# Mutating a minibinder against a Nocardia hydrolase

The target is an SGNH/GDSL hydrolase family protein from Nocardia.

Target sequence: MLGNTVRRLCATAAAVAMTAAGGAVTAAGEAGADPAPAGKELVALGDSFSANVWNIIEQETDCKRHGKTSWPMQLAGLMGVAEPDSMSNPSCPGAAIDSGPGWTLAQQAQRADKEGAFGPNTKVVTIQFGLNDKWGKSDQTLWNSLQDCVFNLALGCEANAVDEGRMPDYTGVSGSLMAKRMSNAITYIKYYAPNAHIVFVGYPEVFVPGSSTVCLSILGVAPFVNPRATAVVEYFDRIDQAQREAAQQLGIEFLDARALTAGHGLCSSQPWLNGVADPRADIDGLFFHPSTQGDSVVAHAIYDRYGH

Starting binder: DEPLDFDDEEDINWFQDYFLEKYGLDFTKEQIKILMEELAHGLGLKTKKQMRKLRQKFKEKPFFDYFQ

Every structure and every effect on binding here is a computed prediction, not a measurement.

## 1. Glu38Ala, Phe67Met

Q: The binder's Glu38 hydrogen-bonds to the target backbone at Ala277 and Asp278, while its Phe67 nestles among target Trp54, Ile56, Trp143, Leu286 and Phe287. Gain, loss or no change from these mutations?

A: No real change is predicted, so the starting design remains our baseline. Ala38 forfeits the hydrogen bonds. Met67 keeps most hydrophobic neighbours and adds a backbone bond to target His289, perhaps compensating.

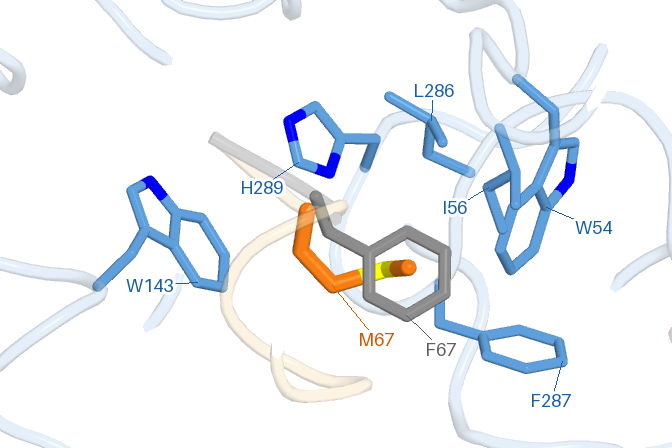
Phe67Met near target Trp54, Trp143 and Phe287, with the old side chain gray, the new orange and target residues blue. Only one of the repeated predictions is pictured each time, with dashes for its possible hydrogen bonds; the text counts only contacts that most of the models share.

## 2. Leu39Thr, Lys57Glu, Tyr66Phe

Q: Leu39 touches target Trp54 and Phe287, Tyr66 meets target Ile56, and Lys57 only grazes the target. Does this mutant bind more tightly than the baseline?

A: No; predicted binding is far weaker, with no reliable placement. Small, polar threonine may suit those aromatic rings poorly, though any of the three could contribute.

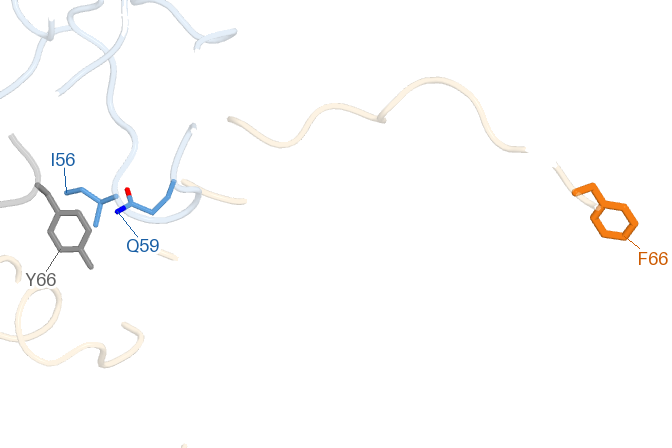
Tyr66Phe near target Ile56 and Gln59, overlaid on the earlier pose.

## 3. Phe27Leu, Lys57Ser, Lys61Tyr

Q: Phe27, in a loop, rests on target Ile218, Leu219 and Ala277; both lysines make little contact. How does this trio look for binding?

A: Poor; predicted binding deteriorates sharply. Without a trustworthy bound structure, we cannot say why.

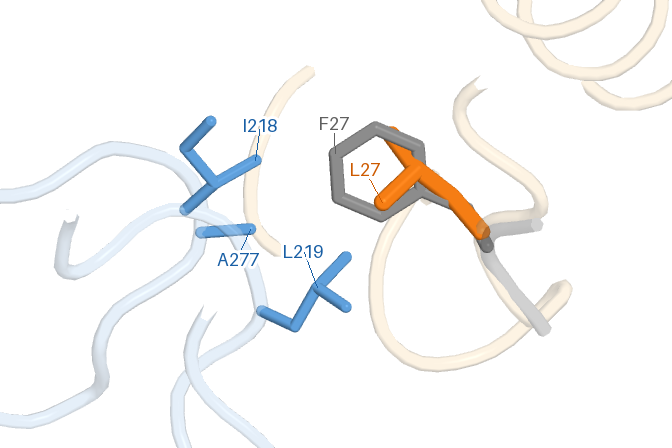
Phe27Leu near target Ile218, Leu219 and Ala277.

## 4. Glu38Gln, Phe58Leu, Asp65Glu

Q: Glu38 bonds to the target backbone, Phe58 touches target Ile56, and Asp65 brushes target Trp143 and Asn144. Is binding diminished in this mutant?

A: No; it is predicted to be enhanced, and this becomes the baseline. Gln38 keeps both backbone partners while shedding a negative charge near target Asp278, a plausible but unisolated benefit. Leu58 and Glu65 make scant contact, and Phe67 gains a backbone bond to target His289.

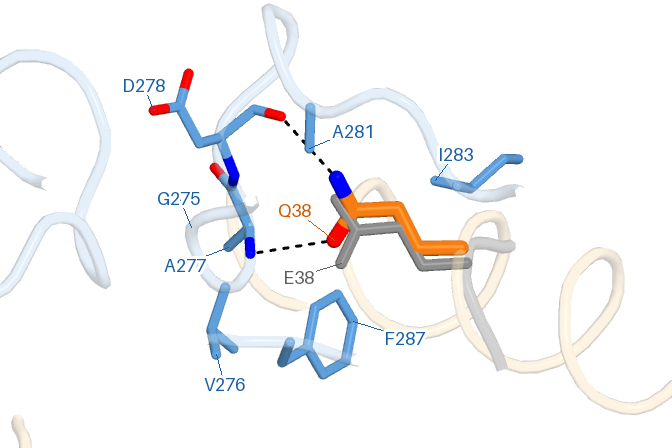
Glu38Gln near target Ala277, Asp278, Ile283 and Phe287.

## 5. Leu39Phe, Phe64Ile

Q: Leu39 now touches only target Trp54, while Phe64 spans target Leu146, Phe151, Val276 and Phe288. Is this pair bad news for binding?

A: Yes, the prediction is bad news. Phe39 adds target Phe287, but Ile64 retains only Leu146. The shorter, branched side chain probably cannot span that hydrophobic patch.

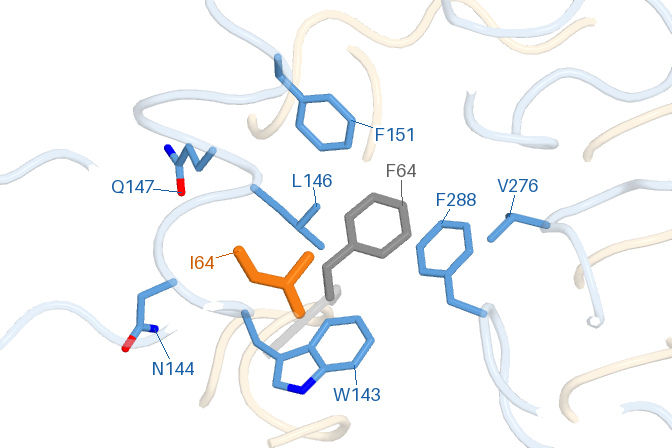
Phe64Ile near target Leu146, Phe151, Val276 and Phe288.

## 6. Leu35Ile, Leu58Asp, Phe67Met

Q: Leu35 leans on target Phe287, Leu58 skims target Ile56, and Phe67 lies by the target's tryptophans. Should we expect these mutations to improve the binder?

A: No, expect a steep decline, with no dependable pose. Met67 was tolerated in mutant 1, so suspicion falls on Ile35 or Asp58, which might disturb their helices.

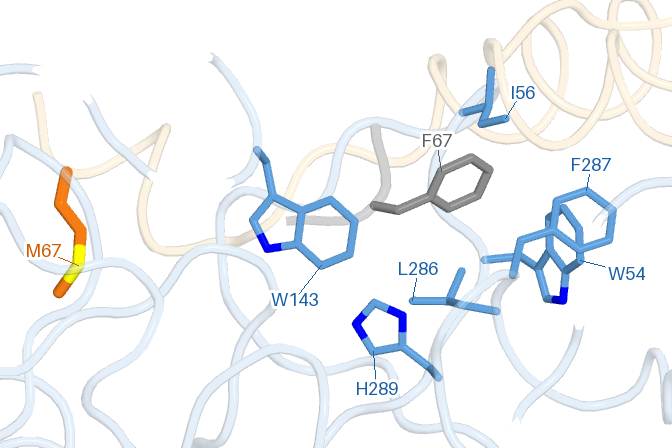
Phe67Met near target Trp54, Trp143 and Phe287, overlaid on the earlier pose.

## 7. Gln38Tyr, Phe67Lys

Q: Gln38 bonds to target Ala277 and Asp278, and Phe67 has hydrophobic target neighbours. Gain, loss or no change?

A: A large predicted loss, and the binder's placement is uncertain. Tyrosine may be too bulky, or lysine's charge too costly to bury.

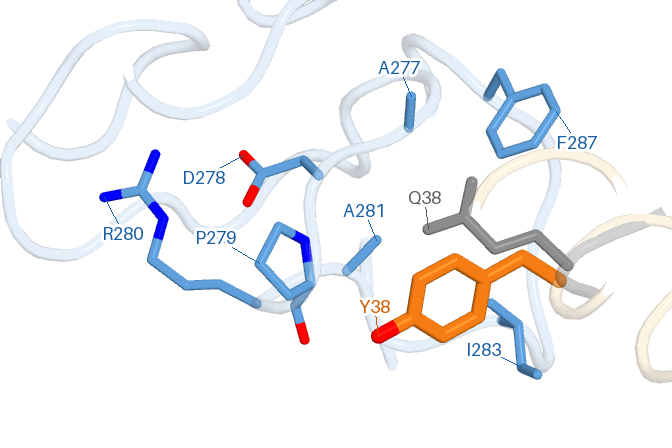
Gln38Tyr near target Ala277, Asp278 and Ile283, overlaid on the earlier pose.

## 8. Leu43Ile, Tyr66Phe, Phe67Leu

Q: All three original residues touch target Ile56, and Leu43 and Phe67 also meet target Trp54. Does this mutant bind more tightly?

A: Yes, tighter binding is predicted, and all three mutations join the baseline. Of the three, only Phe66 still touches Ile56, but Leu67 keeps its other partners. The binder's Leu39, Leu45 and Phe63 gain contacts with target Phe287, Ile57 and Trp54, respectively, suggesting that the hydrophobic face settles more snugly.

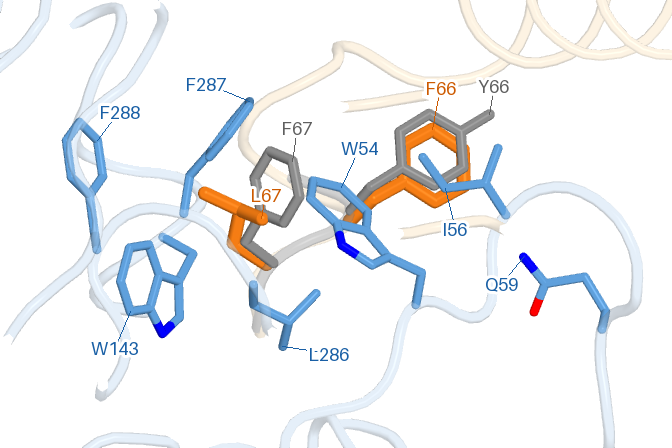
Phe67Leu and Tyr66Phe near target Trp54, Ile56, Trp143 and Phe287.

## 9. Ile34Phe, Phe63Tyr

Q: Ile34 touches target Ala277, and Phe63 lies against target Trp54 and Phe287. How does this pair look for binding?

A: Poor; modelled binding falls steeply. Phe34 extends to target Asp278 and Pro279, while Tyr63 trades Trp54 for Val276. Leu67 loses Trp54 and its bond to target His289, so the added bulk or hydroxyl may displace the binder's last helix.

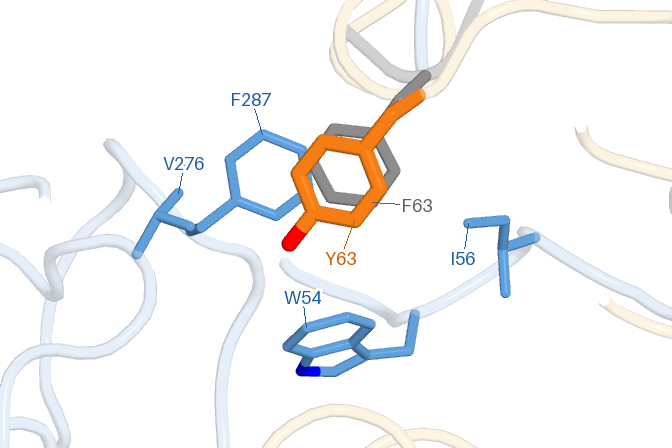
Phe63Tyr near target Trp54, Val276 and Phe287.

## 10. Leu25Arg, Leu54Val

Q: Leu25 covers target Phe151, Ile218 and Phe224, and the binder's Leu54 meets target Ile56 and Ile57. Is binding diminished?

A: Yes, greatly, by prediction. Val54 keeps both neighbours, whereas Arg25 hardly reaches the target. A charge probably suits this oily patch badly.

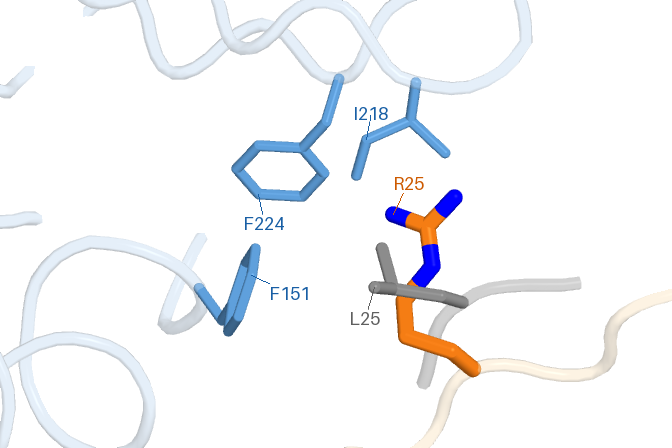
Leu25Arg near target Phe151, Ile218 and Phe224.

## 11. Leu45Phe, Leu54Gly

Q: Both leucines touch target Ile57, and Leu54 also reaches target Ile56. Are these mutations bad news?

A: Yes, predicted binding suffers badly. Phe45 keeps its contact, but Gly54 nearly loses both. Glycine may also loosen its helix, which could explain why distant target contacts disappear.

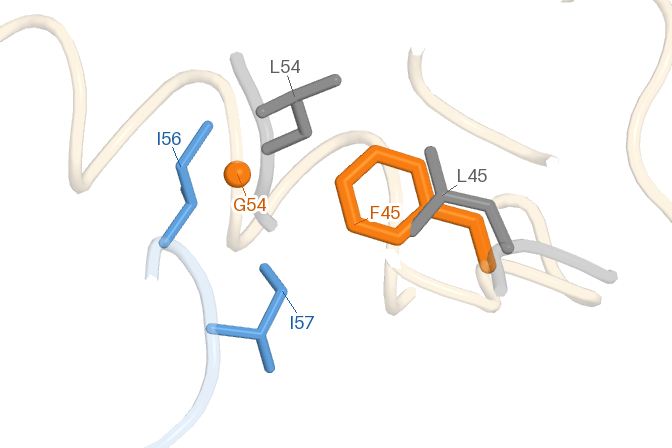
Leu54Gly and Leu45Phe near target Ile56 and Ile57.

## 12. Lys22Arg, Leu54Phe, Leu67Asp

Q: Lys22's backbone bonds to target Gln147, Leu54 touches the two target isoleucines, and Leu67 contacts target Trp54, Trp143, Leu286 and Phe287. Should we expect improvement?

A: No, expect a large decline. Arg22 keeps its bond, Phe54 loses target Ile57, and Asp67 touches only target Gly94 and Trp143. Its carboxylate likely fits the hydrophobic pocket poorly.

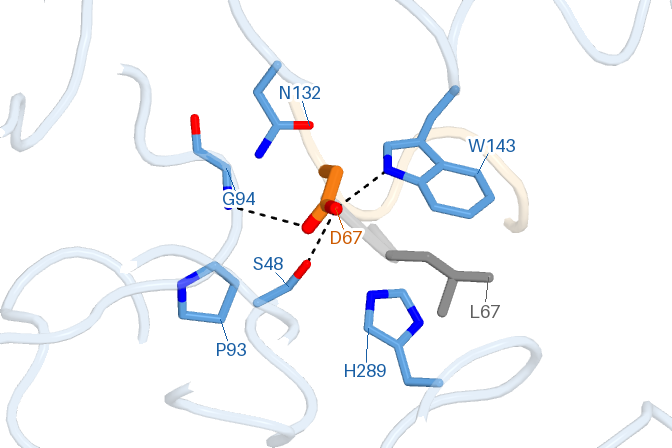
Leu67Asp near target Gly94, Trp143 and His289, with the old binder overlaid on the new pose.

## 13. Tyr23Arg, Ile43Lys, Lys57Arg

Q: Tyr23 rests on target Gln147 and Phe151, Ile43 on target Trp54 and Ile57, and Lys57 on target Ile56. Gain, loss or no change?

A: A heavy predicted loss, with no convincing complex. Two largely nonpolar contacts are replaced by charges, which is the likely trouble.

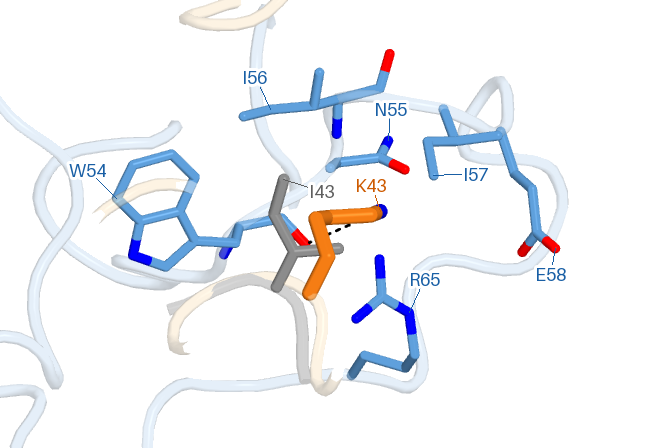
Ile43Lys near target Trp54, Ile56 and Ile57.

## 14. Ile43Leu, Glu65Asp, Leu67Phe

Q: Ile43 and Leu67 both touch target Trp54, and Glu65 meets target Asn144. Does restoring these three starting residues tighten binding?

A: No; predicted binding is much weaker. Phe67 misses Trp54, Asp65 withdraws from Asn144, and the binder's residues 43, 45 and 53 lose target Ile57. Even conservative swaps seem able to shift the fit.

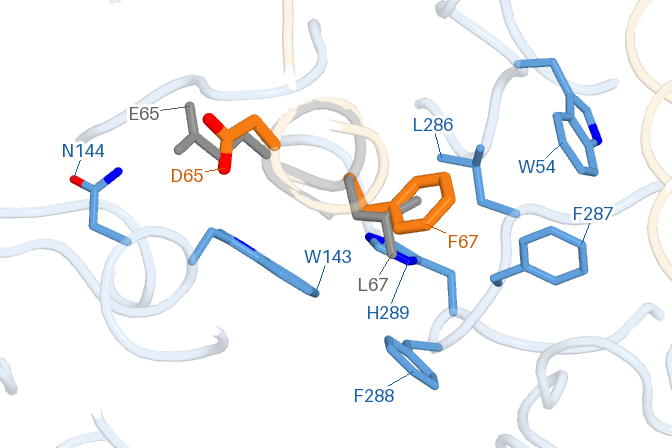
Leu67Phe and Glu65Asp near target Trp54, Trp143 and Asn144.

## 15. Leu25Phe, Gln50Tyr, Lys53Arg

Q: Leu25 covers target Phe151, Ile218 and Phe224; Lys53 touches target Ile57, which Gln50 only brushes. How does this mutant look?

A: Unremarkable, with predicted binding about unchanged, so the baseline stays. Phe25 keeps all three partners, and Tyr50 and Arg53 touch Ile57. Position 25 apparently accepts a larger hydrophobic group.

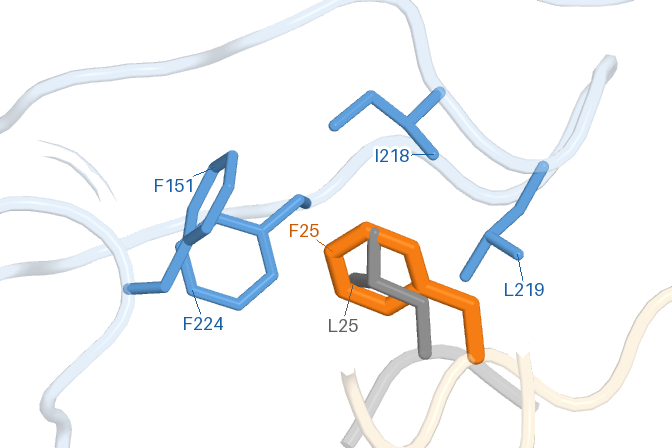
Leu25Phe near target Phe151, Ile218 and Phe224.

## 16. Glu65Gln, Leu67Ser

Q: Glu65 touches target Asn144, and Leu67 fills the pocket between target Trp54 and Trp143. Is binding diminished?

A: Yes, severely, in the prediction. Gln65 hydrogen-bonds to Asn144, and Ser67 makes backbone bonds to target Ser48 and His289 but abandons Trp54, Leu286 and Phe287. Polar bonds apparently cannot replace that packing.

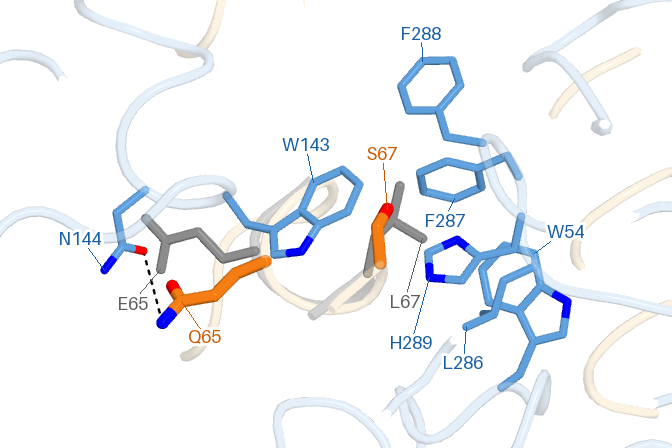
Leu67Ser and Glu65Gln near target Trp54, Trp143, Asn144 and His289.

## 17. Phe27Gly, Leu58Phe

Q: Phe27 lies on target Ile218, Leu219 and Ala277, while Leu58 has no lasting target contact. Is this pair bad news?

A: No, the prediction is good news, and both mutations are kept. Gly27 merely grazes Leu219 and Phe58 stays clear of the target, so their contacts do not explain the gain. Glycine might relax the loop, or phenylalanine might reinforce the binder's core.

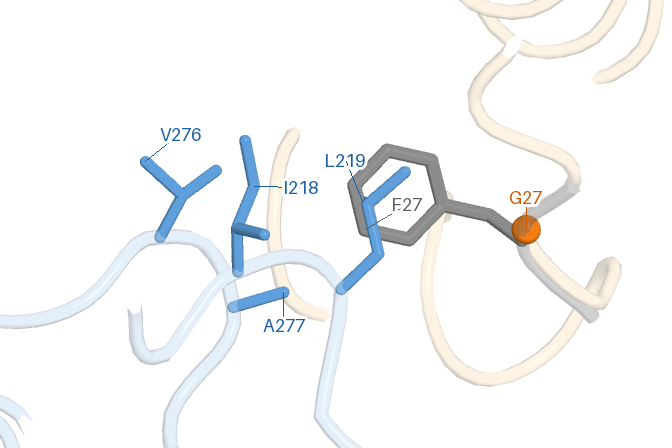
Phe27Gly near target Ile218, Leu219 and Ala277.

## What the target wants

Mutant 17 is the best design, predicted to bind far better than the start, with a confidently modelled interface. It carries Phe27Gly, Glu38Gln, Leu43Ile, Asp65Glu, Tyr66Phe and Phe67Leu; position 58 is back to phenylalanine.

Final binder: DEPLDFDDEEDINWFQDYFLEKYGLDGTKEQIKILMEQLAHGIGLKTKKQMRKLRQKFKEKPFFEFLQ

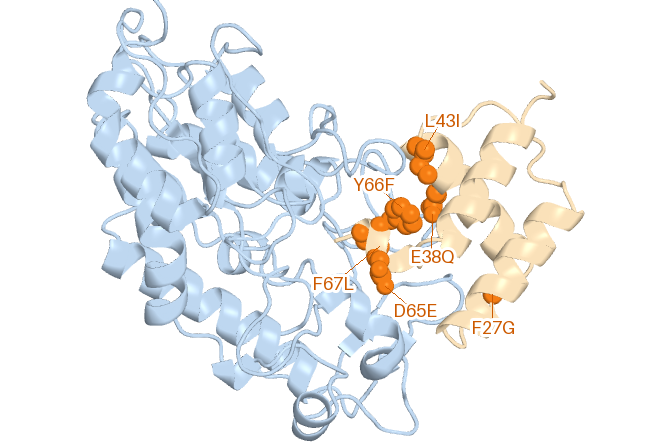
The final complex, with the target pale blue, the binder pale orange and side chains that differ from the start as orange spheres.

The predictions favor a broad hydrophobic face, though mutations always came in groups, so individual preferences are inferences. The binder's Leu67 fits among target Trp54, Trp143, Leu286 and Phe287, with Leu35, Leu39 and Phe63 also covering Phe287. Ile43, Leu54 and Phe66 supply nonpolar contact around target Ile56. Near target Phe151 and Ile218, the predictions favor an aromatic ring at binder position 64 and leucine or phenylalanine at 25, with Tyr23 alongside.

Polar anchors complete the interface: Gln38 bonds to the target backbone at Ala277 and Asp278, Gln31 to target Leu219, and His41 to target Asp284. Position 27 can do without a side chain.

The predictions disfavor charges at binder positions 23, 25, 43 and 67, small polar residues at 39 and 67, shrinking Leu54 or Phe64, and enlarging Ile34 and Phe63 together.